Interviewer: The target is a MoaD/ThiS family protein from Desulfarculaceae: MRVELSQAFEKAAGVPCLDISLPGPVSLRELLELLARERAFFAKYLSYQDDALLGAHLSVFCAGRLLKLDDAVDDGDTVKLFLPVTGG

The starting binder is a nanobody: QVQLQESGGGLVQPGGSLRLSCAASGSISSFYFLGWYRQPPGKQREWVAFIFGNYPNKYADSVKGRFAISRDNAKNTVYLQMNDLKPEDTAVYYCNAPRGSSRSWGQGTQVTVSS

Predicted complex (target, then binder):
Amino acid sequence: MRVELSQAFEKAAGVPCLDISLPGPVSLRELLELLARERAFFAKYLSYQDDALLGAHLSVFCAGRLLKLDDAVDDGDTVKLFLPVTGG
Amino acid sequence: QVQLQESGGGLVQPGGSLRLSCAASGSISSFYFLGWYRQPPGKQREWVAFIFGNYPNKYADSVKGRFAISRDNAKNTVYLQMNDLKPEDTAVYYCNAPRGSSRSWGQGTQVTVSS
């Protein structure tokens, strides 16, 4: 699967996109753990255990739909990550 | 580059059991996910079971309760215990341990379930 990063997110993460091979269908929660293994920058998102907490810090879209933590993605999908501006 | 060797396939009657093995040419202890896949005759390869980090093992609905995936890091081997086998389980079984963009597929092992 492909993970595309918004320009602001790209600057923070240090890459424009990631290609990840999935073993099978995984939840967004599980995808975030895979991303953290590929790049430590993503590890901070693992602490957000519900959709409201995650959504305050990260928006993930697949096929135009906003994903929740328990929504599934598959190896053929492309997801887009947006990094909303957050107050400090 | 990790190479994978599947073994343990064979001909078995419905209701029988087989244990598949996947021997790796390198260490599997660093793999975050390890999985078994199968390709039924004339069909596309499909996932069967995988080990995924600290999460419970995952299984396709068609094999839940009948198959169990495990690994032995000391032997660099992944196993698939297949119980209560059915004719629809007939396929070539493959193991895979993808890491980022790096993947290695073995030759597969044939499992045939037939009376």
């Amino acid at each position: 699967m492909r993970v595309e990063l918004s320009q602001a997110f790209e600057k923070a993460a240090g890459v424009p996109c990631l290609d990840i091979s999935l073993p099978g269908p995984v939840s967004l929660r599980e995808l975030l753990e895979l991303l953290a293994r590929e790049r430590a920058f993503f590890a901070k998102y693992l602490s957000y255990q519900d959709d409201a907490l995650l959504g305050a810090h990260l928006s993930v879209f697949c096929a135009g739909r906003l994903l929740k933590l328990d929504d599934a993605v598959d190896d053929g999908d492309t997801v887009k990550l947006f990094l909303p501006v957050t107050g400090g | 580059q990790v190479q994978l060797q599947e073994s343990g396939g064979g001909l078995v009657q419905p209701g029988g059991s087989l244990r598949l093995s996947c021997a790796a040419s390198g260490s599997i202890s660093s793999f975050y996910f390890l999985g078994w896949y199968r390709q039924p005759p004339g069909k596309q390869r499909e996932w069967v079971a995988f080990i995924f980090g600290n999460y419970p093992n995952k299984y396709a609905d068609s094999v839940k309760g009948r198959f169990a995936i495990s690994r032995d890091n000391a032997k660099n081997t992944v196993y698939l215990q297949m119980n209560d086998l059915k004719p629809e389980d007939t396929a070539v079984y493959y193991c895979n341990a993808p890491r980022g963009s790096s993947r290695s597929w073995g030759q597969g092992t044939q499992v045939t379930v037939s009376s």

Which site are we discussing?

Designer: The target's strand at Asp19 and Ile20, its loop from Ser21 to Ser27, and the helical surface from Arg29 to Glu38. Numbering runs sequentially along each chain, without an antibody scheme. All structures and binding effects here are computed estimates awaiting experimental confirmation.

Interviewer: Do the binder mutations F33W and F50T weaken the interaction?

Designer: No, it is predicted to tighten greatly, making this mutant the current lead. The start has no reliable placement on the target. Now Trp33 in CDR1 and Thr50 in CDR2 both rest against target Pro23, and Thr50 hydrogen-bonds to its backbone. Aromatic faces suit proline rings, though neither mutation can take sole credit.

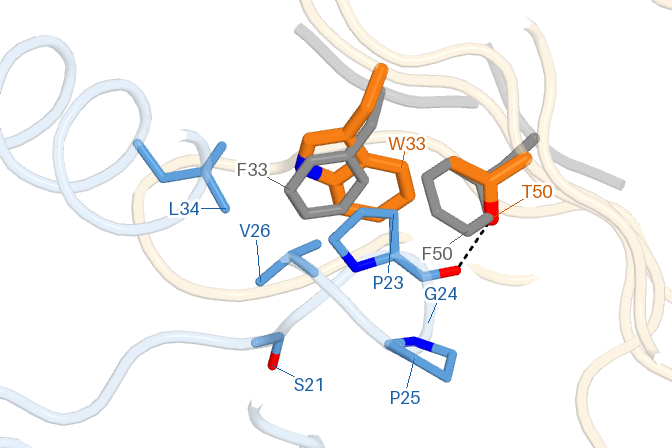
F50T and F33W appear with old side chains in gray, new ones in orange, and target residues, including Pro23 and Leu34, in blue. These views use one predicted model apiece and draw its polar contacts as dashes; the text counts only contacts that most of the models share.

Interviewer: Do W33Q and T50D make the binder stick better?

Designer: No, predicted binding is far worse, so the lead stays. Both residues meet target Pro23 in the lead, whereas the mutant has no dependable pose. An amide and a carboxylate probably make poor partners for that nonpolar ring.

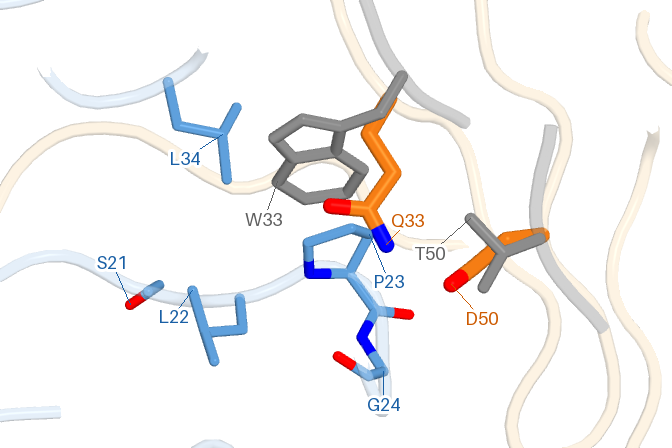
W33Q and T50D are laid onto the earlier pose near target Leu22 and Pro23.

Interviewer: In which direction do Y32F and F52E push binding?

Designer: Sharply downward in the prediction. In the lead, Tyr32 hydrogen-bonds to target Glu33, and Phe52 lies against target Pro23, Val26, Glu30 and Leu34. The mutant cannot be placed reliably, plausibly because Glu52 brings negative charge to a greasy patch bordered by an acid.

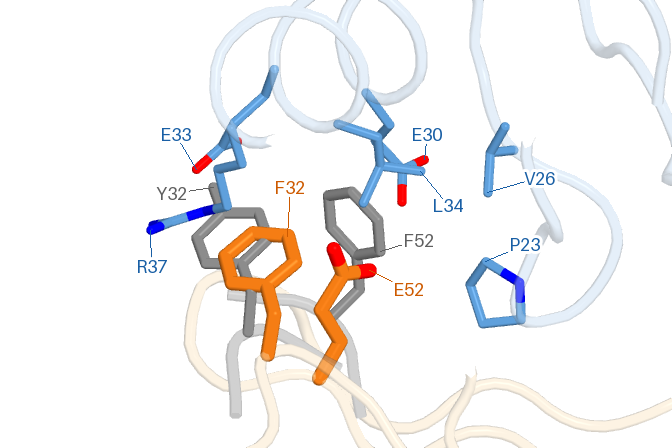
F52E and Y32F are shown with target Val26, Glu30, Glu33 and Leu34.

Interviewer: Do W33F and N54R weaken the interaction?

Designer: Yes, the modelled interaction weakens. Phe33 keeps target Pro23 and adds Leu34, while Arg54 forms a salt bridge to target Glu33 where Asn54 has no stable partner. However, binder Phe52 loses target Pro23 and Val26, which may outweigh those gains.

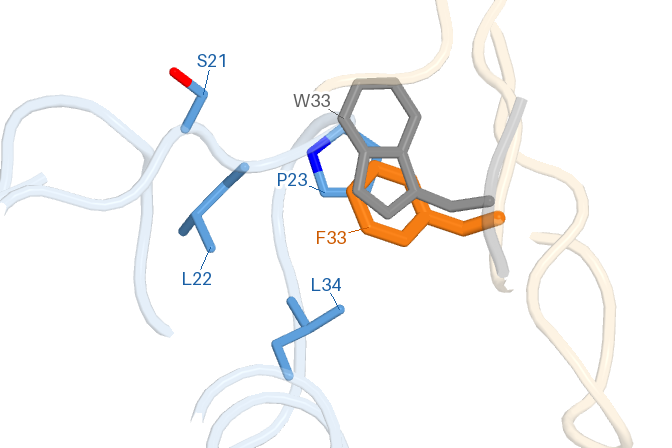
W33F is shown with target Ser21, Leu22, Pro23 and Leu34.

Interviewer: Do Y55H and G100A improve the grip?

Designer: No, computed binding is worse. His55 keeps the tyrosine's hydrogen bond to target Glu33 but no longer covers Arg29 and Glu30, suggesting that the larger ring is useful. In CDR3, Ala100 loses glycine's faint touch on target Glu38.

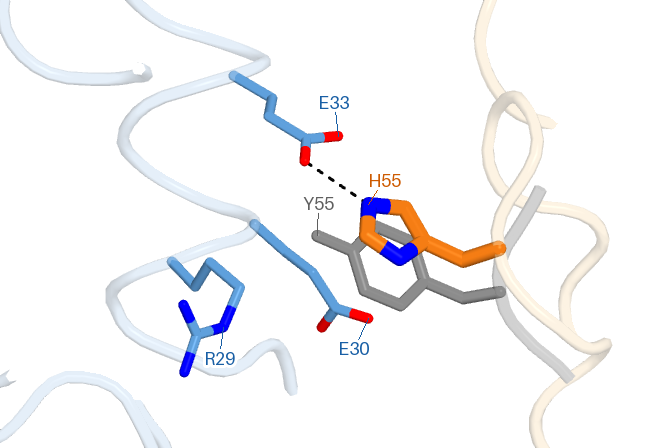
Y55H is shown with target Arg29, Glu30 and Glu33.

Interviewer: Which way do T50F and P98G move binding?

Designer: Upward, by prediction, and this mutant becomes the current lead. Restoring Phe50 trades threonine's hydrogen bond for broad coverage of the target loop from Pro23 to Val26. Gly98 grazes target Ser21, where proline has no lasting contact, and binder Trp33 gains target Ser21 and Leu22. Wider packing and a more flexible CDR3 could both contribute.

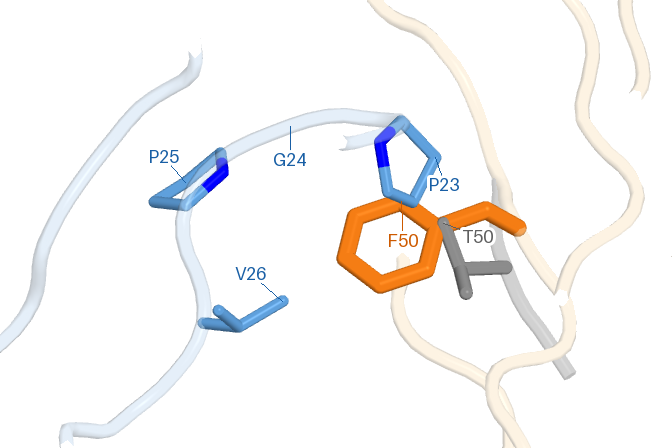
T50F is shown with target Pro23 through Val26.

Interviewer: Do F50W and F52K loosen the interaction?

Designer: Yes, the expected loss is large. The lead's two phenylalanines cover the target loop and reach the helix at Leu34, but the mutant has no trustworthy pose. Tryptophan may crowd the loop, and lysine's charge would be costly to bury.

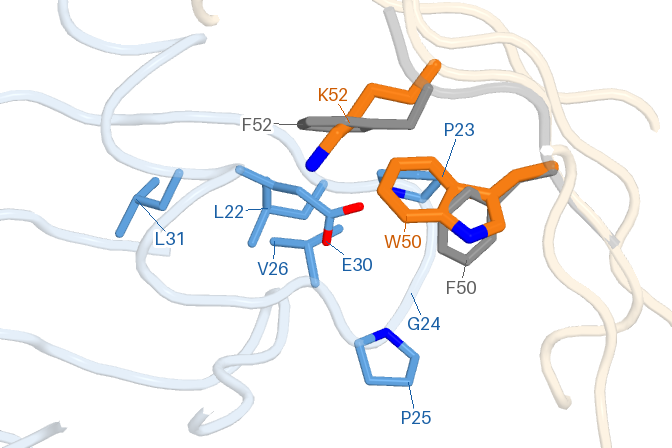
F52K and F50W are laid onto the earlier pose beside target Leu22 through Val26.

Interviewer: Do W33S and Y55F make it stick better?

Designer: Yes, predicted binding improves, and both carry forward into the current lead. Ser33 keeps only target Pro23, giving up Ser21 and Leu22. Phe55 still lies against target Glu30 and Glu33, without tyrosine's hydrogen bond. Meanwhile binder Arg103 gains hydrogen bonds to target Ser21 and contact with Pro23, perhaps because the small serine leaves it room.

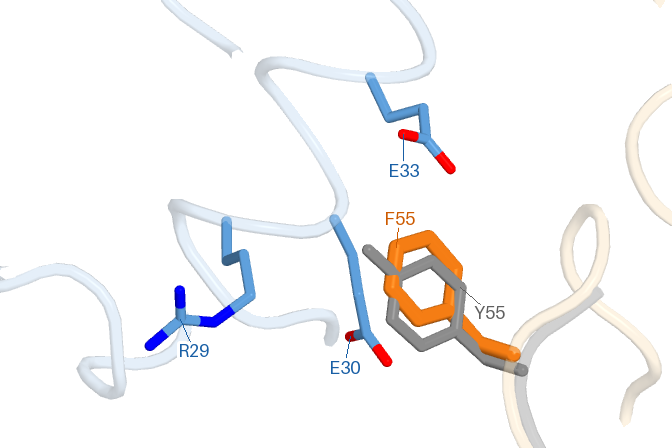
Y55F is shown with target Arg29, Glu30 and Glu33.

Interviewer: Where do F50W and F55N take binding?

Designer: Far downward in the model. The pose shifts: Trp50 leaves target Pro23 and Gly24, and Asn55 leaves the helix for target Asp70 to Ala72. Its new hydrogen bonds apparently cannot replace the aromatic fit.

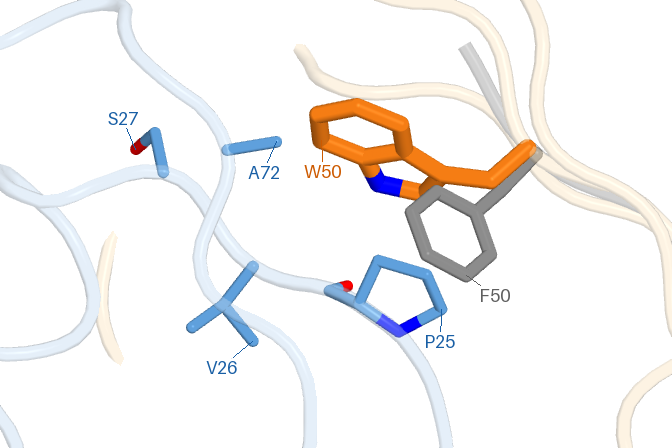
F50W is shown near target Pro25, Val26 and Ala72, with the old binder laid onto the new pose.

Interviewer: Do F50M and G100H weaken the interaction?

Designer: Yes, greatly, as computed. Met50 touches the same loop residues as phenylalanine, though without a flat, rigid face. His100 reaches target Glu38 but gives up glycine's backbone-to-backbone hydrogen bond with target Ser21. Either change could be responsible.

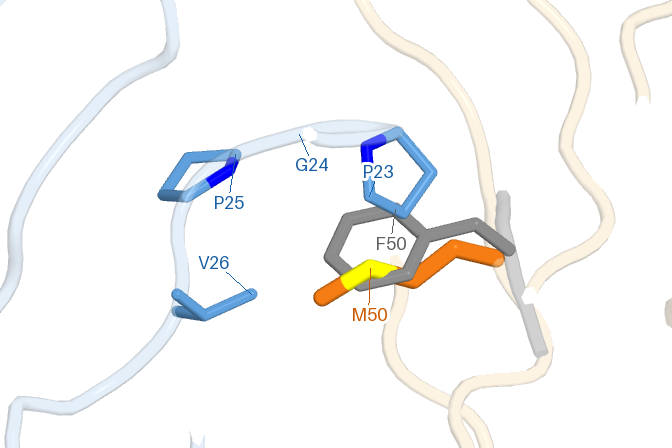
F50M is shown with target Pro23 through Val26.

Interviewer: Do F50K and K58T help the binder hold on?

Designer: No, predicted binding is much worse, with no reliable placement. The mutations remove the ring covering the target loop and Lys58's salt bridge to target Glu30, so both packing and charge pairing probably suffer.

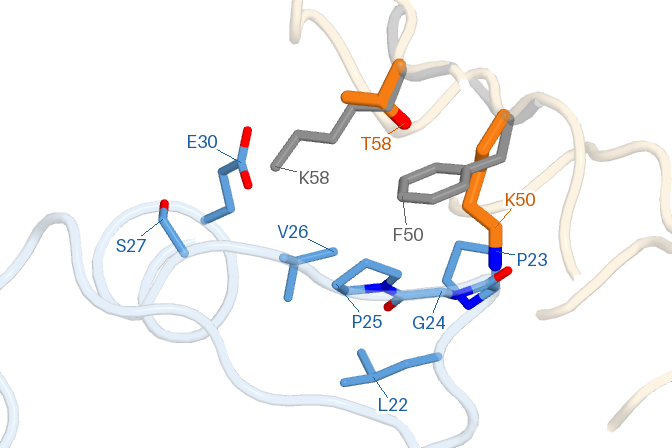
F50K and K58T are laid onto the earlier pose near target Pro23, Pro25 and Glu30.

Interviewer: In which direction do S30D and F50G push binding?

Designer: Steeply downward, by prediction, and no convincing pose emerges. Binder Ser30 only brushes target Arg37, while Phe50 spans the loop, so deleting that ring is the likelier cause.

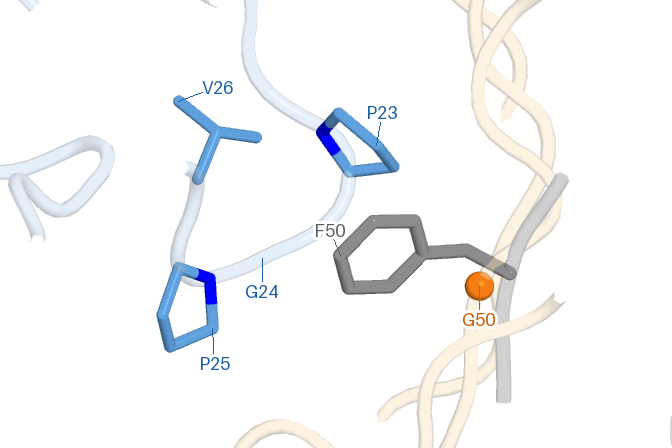
F50G is shown with target Pro23 through Val26.

Interviewer: Do Y32M and F55Y weaken the interaction?

Designer: Yes, it is predicted to weaken. Met32 meets target Leu34 and Arg37 as tyrosine does, and Tyr55 keeps phenylalanine's partners, target Glu30 and Glu33. The contacts leave this loss unexplained.

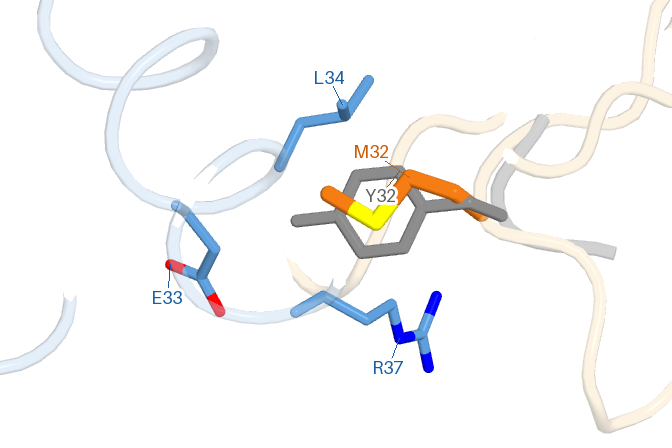
Y32M is shown with target Glu33, Leu34 and Arg37.

Interviewer: Do S33I and F55Y make it stick better?

Designer: No, modelled binding is far worse. Ile33 adds target Leu34 to serine's Pro23 contact, but binder Phe52 loses target Leu22. Tyr55 keeps the same partners. Since the previous mutant shares F55Y and suffers less, isoleucine may be disturbing the neighbouring packing.

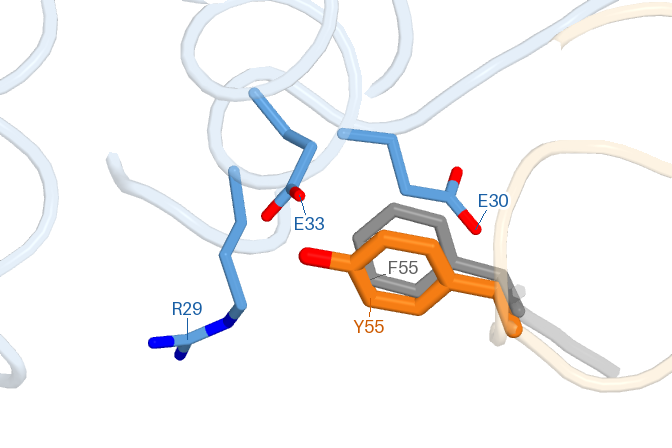
F55Y is shown with target Arg29, Glu30 and Glu33.

Interviewer: Which way do K58R and R103P move binding?

Designer: Strongly downward in the prediction. Arg58 preserves the salt bridge to target Glu30 and adds a hydrogen bond to the Pro25 backbone. Pro103 still touches target Ser21, but loses arginine's hydrogen bonds there and its Pro23 contact. Proline cannot donate hydrogen bonds, making it the stronger suspect.

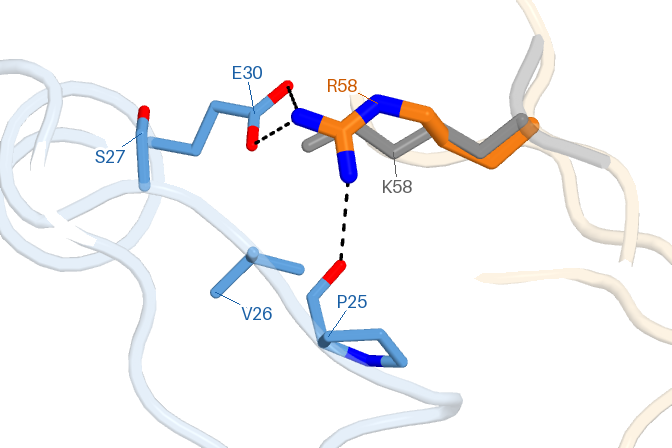
K58R is shown with target Pro25, Val26, Ser27 and Glu30.

Interviewer: Do F50T and F52L loosen the interaction?

Designer: Yes, the computed loss is large. Thr50 hydrogen-bonds to the backbone of target Pro23 but covers only that residue, and Leu52 retains just target Glu30 and Leu34. Together these smaller side chains seem to leave too much of the loop bare.

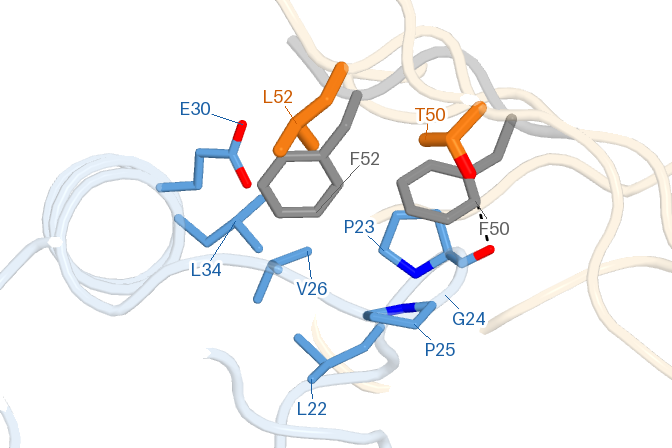
F52L and F50T are shown with target Leu22 through Val26, Glu30 and Leu34.

Interviewer: Do S33K and F50L improve the grip?

Designer: No, expected binding is much worse, and the pose is uncertain. Ser33 and Phe50 both meet target Pro23 in the lead. A long, charged lysine probably fits poorly there, and leucine offers less surface than phenylalanine.

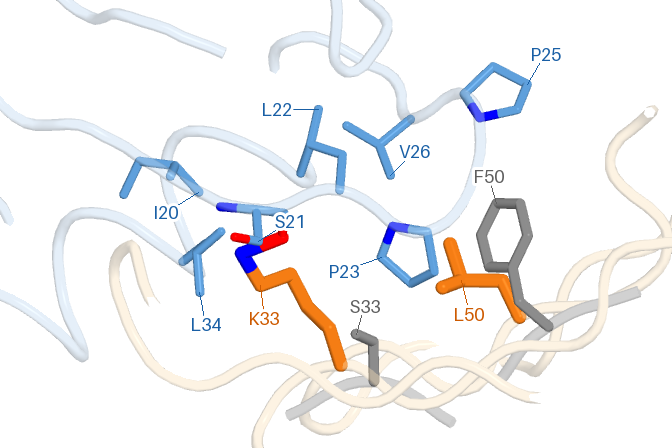
F50L and S33K are shown with target Ser21, Pro23, Pro25 and Leu34.

Interviewer: In which direction do S30R and S102R push binding?

Designer: Predicted binding stays roughly put, and the lead is unchanged. Arg30 loses serine's marginal contact with target Arg37, and Arg102 grazes target Ser21 as serine does. Both positions appear peripheral enough to accommodate arginine.

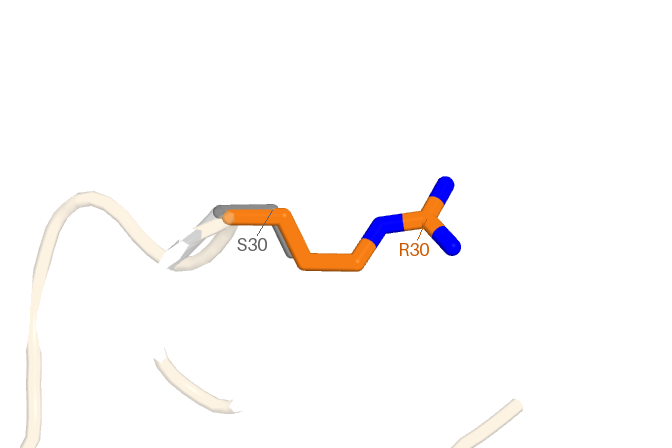
S30R is shown with no target residue close enough to draw.

Interviewer: Do F55A and S102D weaken the interaction?

Designer: Yes, severely in the model. The binder adopts a different pose, with Ala55 against target Asp70 instead of Glu30 and Glu33, and Asp102 losing the light touch on target Ser21. The missing ring may help hold the binder on the helix, though the added charge could also matter.

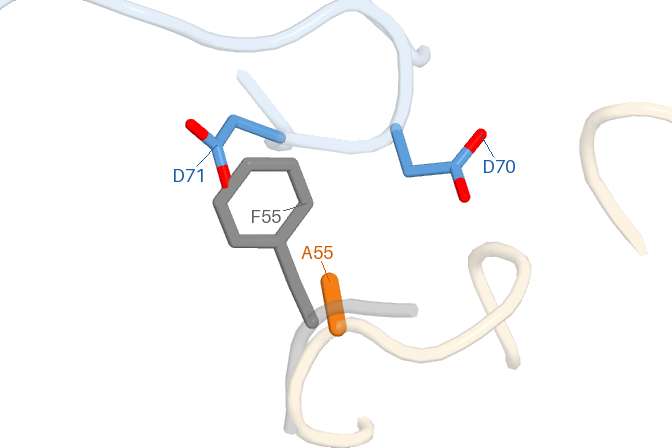
F55A is shown near target Asp70 and Asp71, with the old binder laid onto the new pose.

Interviewer: Which design comes out best overall?

Designer: The lead that emerges from W33S and Y55F. It differs from the start by F33S, Y55F and P98G, has a confidently modelled interface, and is predicted to bind far better: QVQLQESGGGLVQPGGSLRLSCAASGSISSFYSLGWYRQPPGKQREWVAFIFGNFPNKYADSVKGRFAISRDNAKNTVYLQMNDLKPEDTAVYYCNAGRGSSRSWGQGTQVTVSS

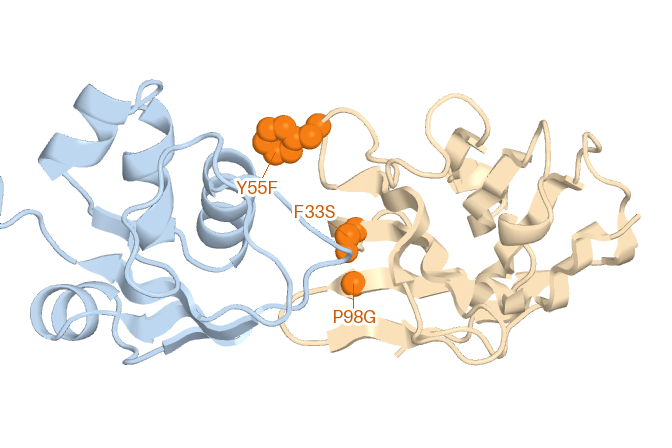
The whole complex shows the target in pale blue, the binder in pale orange, and side chains differing from the start as orange spheres.

Interviewer: What does this target want from a binder?

Designer: The predictions favor aromatic coverage of its loop and helix. Binder Phe50 covers target Pro23 to Val26, Phe52 bridges that loop and target Leu34, Phe55 lies along target Glu30 and Glu33, and Tyr32 meets target Leu34 and Arg37. From the binder's framework, Tyr37 and Trp47 engage the loop's prolines.

Around that core, they favor a small Ser33, a flexible Gly98, Lys58 pairing with target Glu30, and Gly100 and Arg103 hydrogen-bonding to target Ser21. Because the mutations come in pairs, these individual preferences remain inferences.

The predictions argue against charge or a change of size at binder positions 50 and 52, shrinking the ring at 55, isoleucine or lysine at 33, and proline at 103. An extra polar contact is no guarantee of better predicted binding when packing on the loop is lost.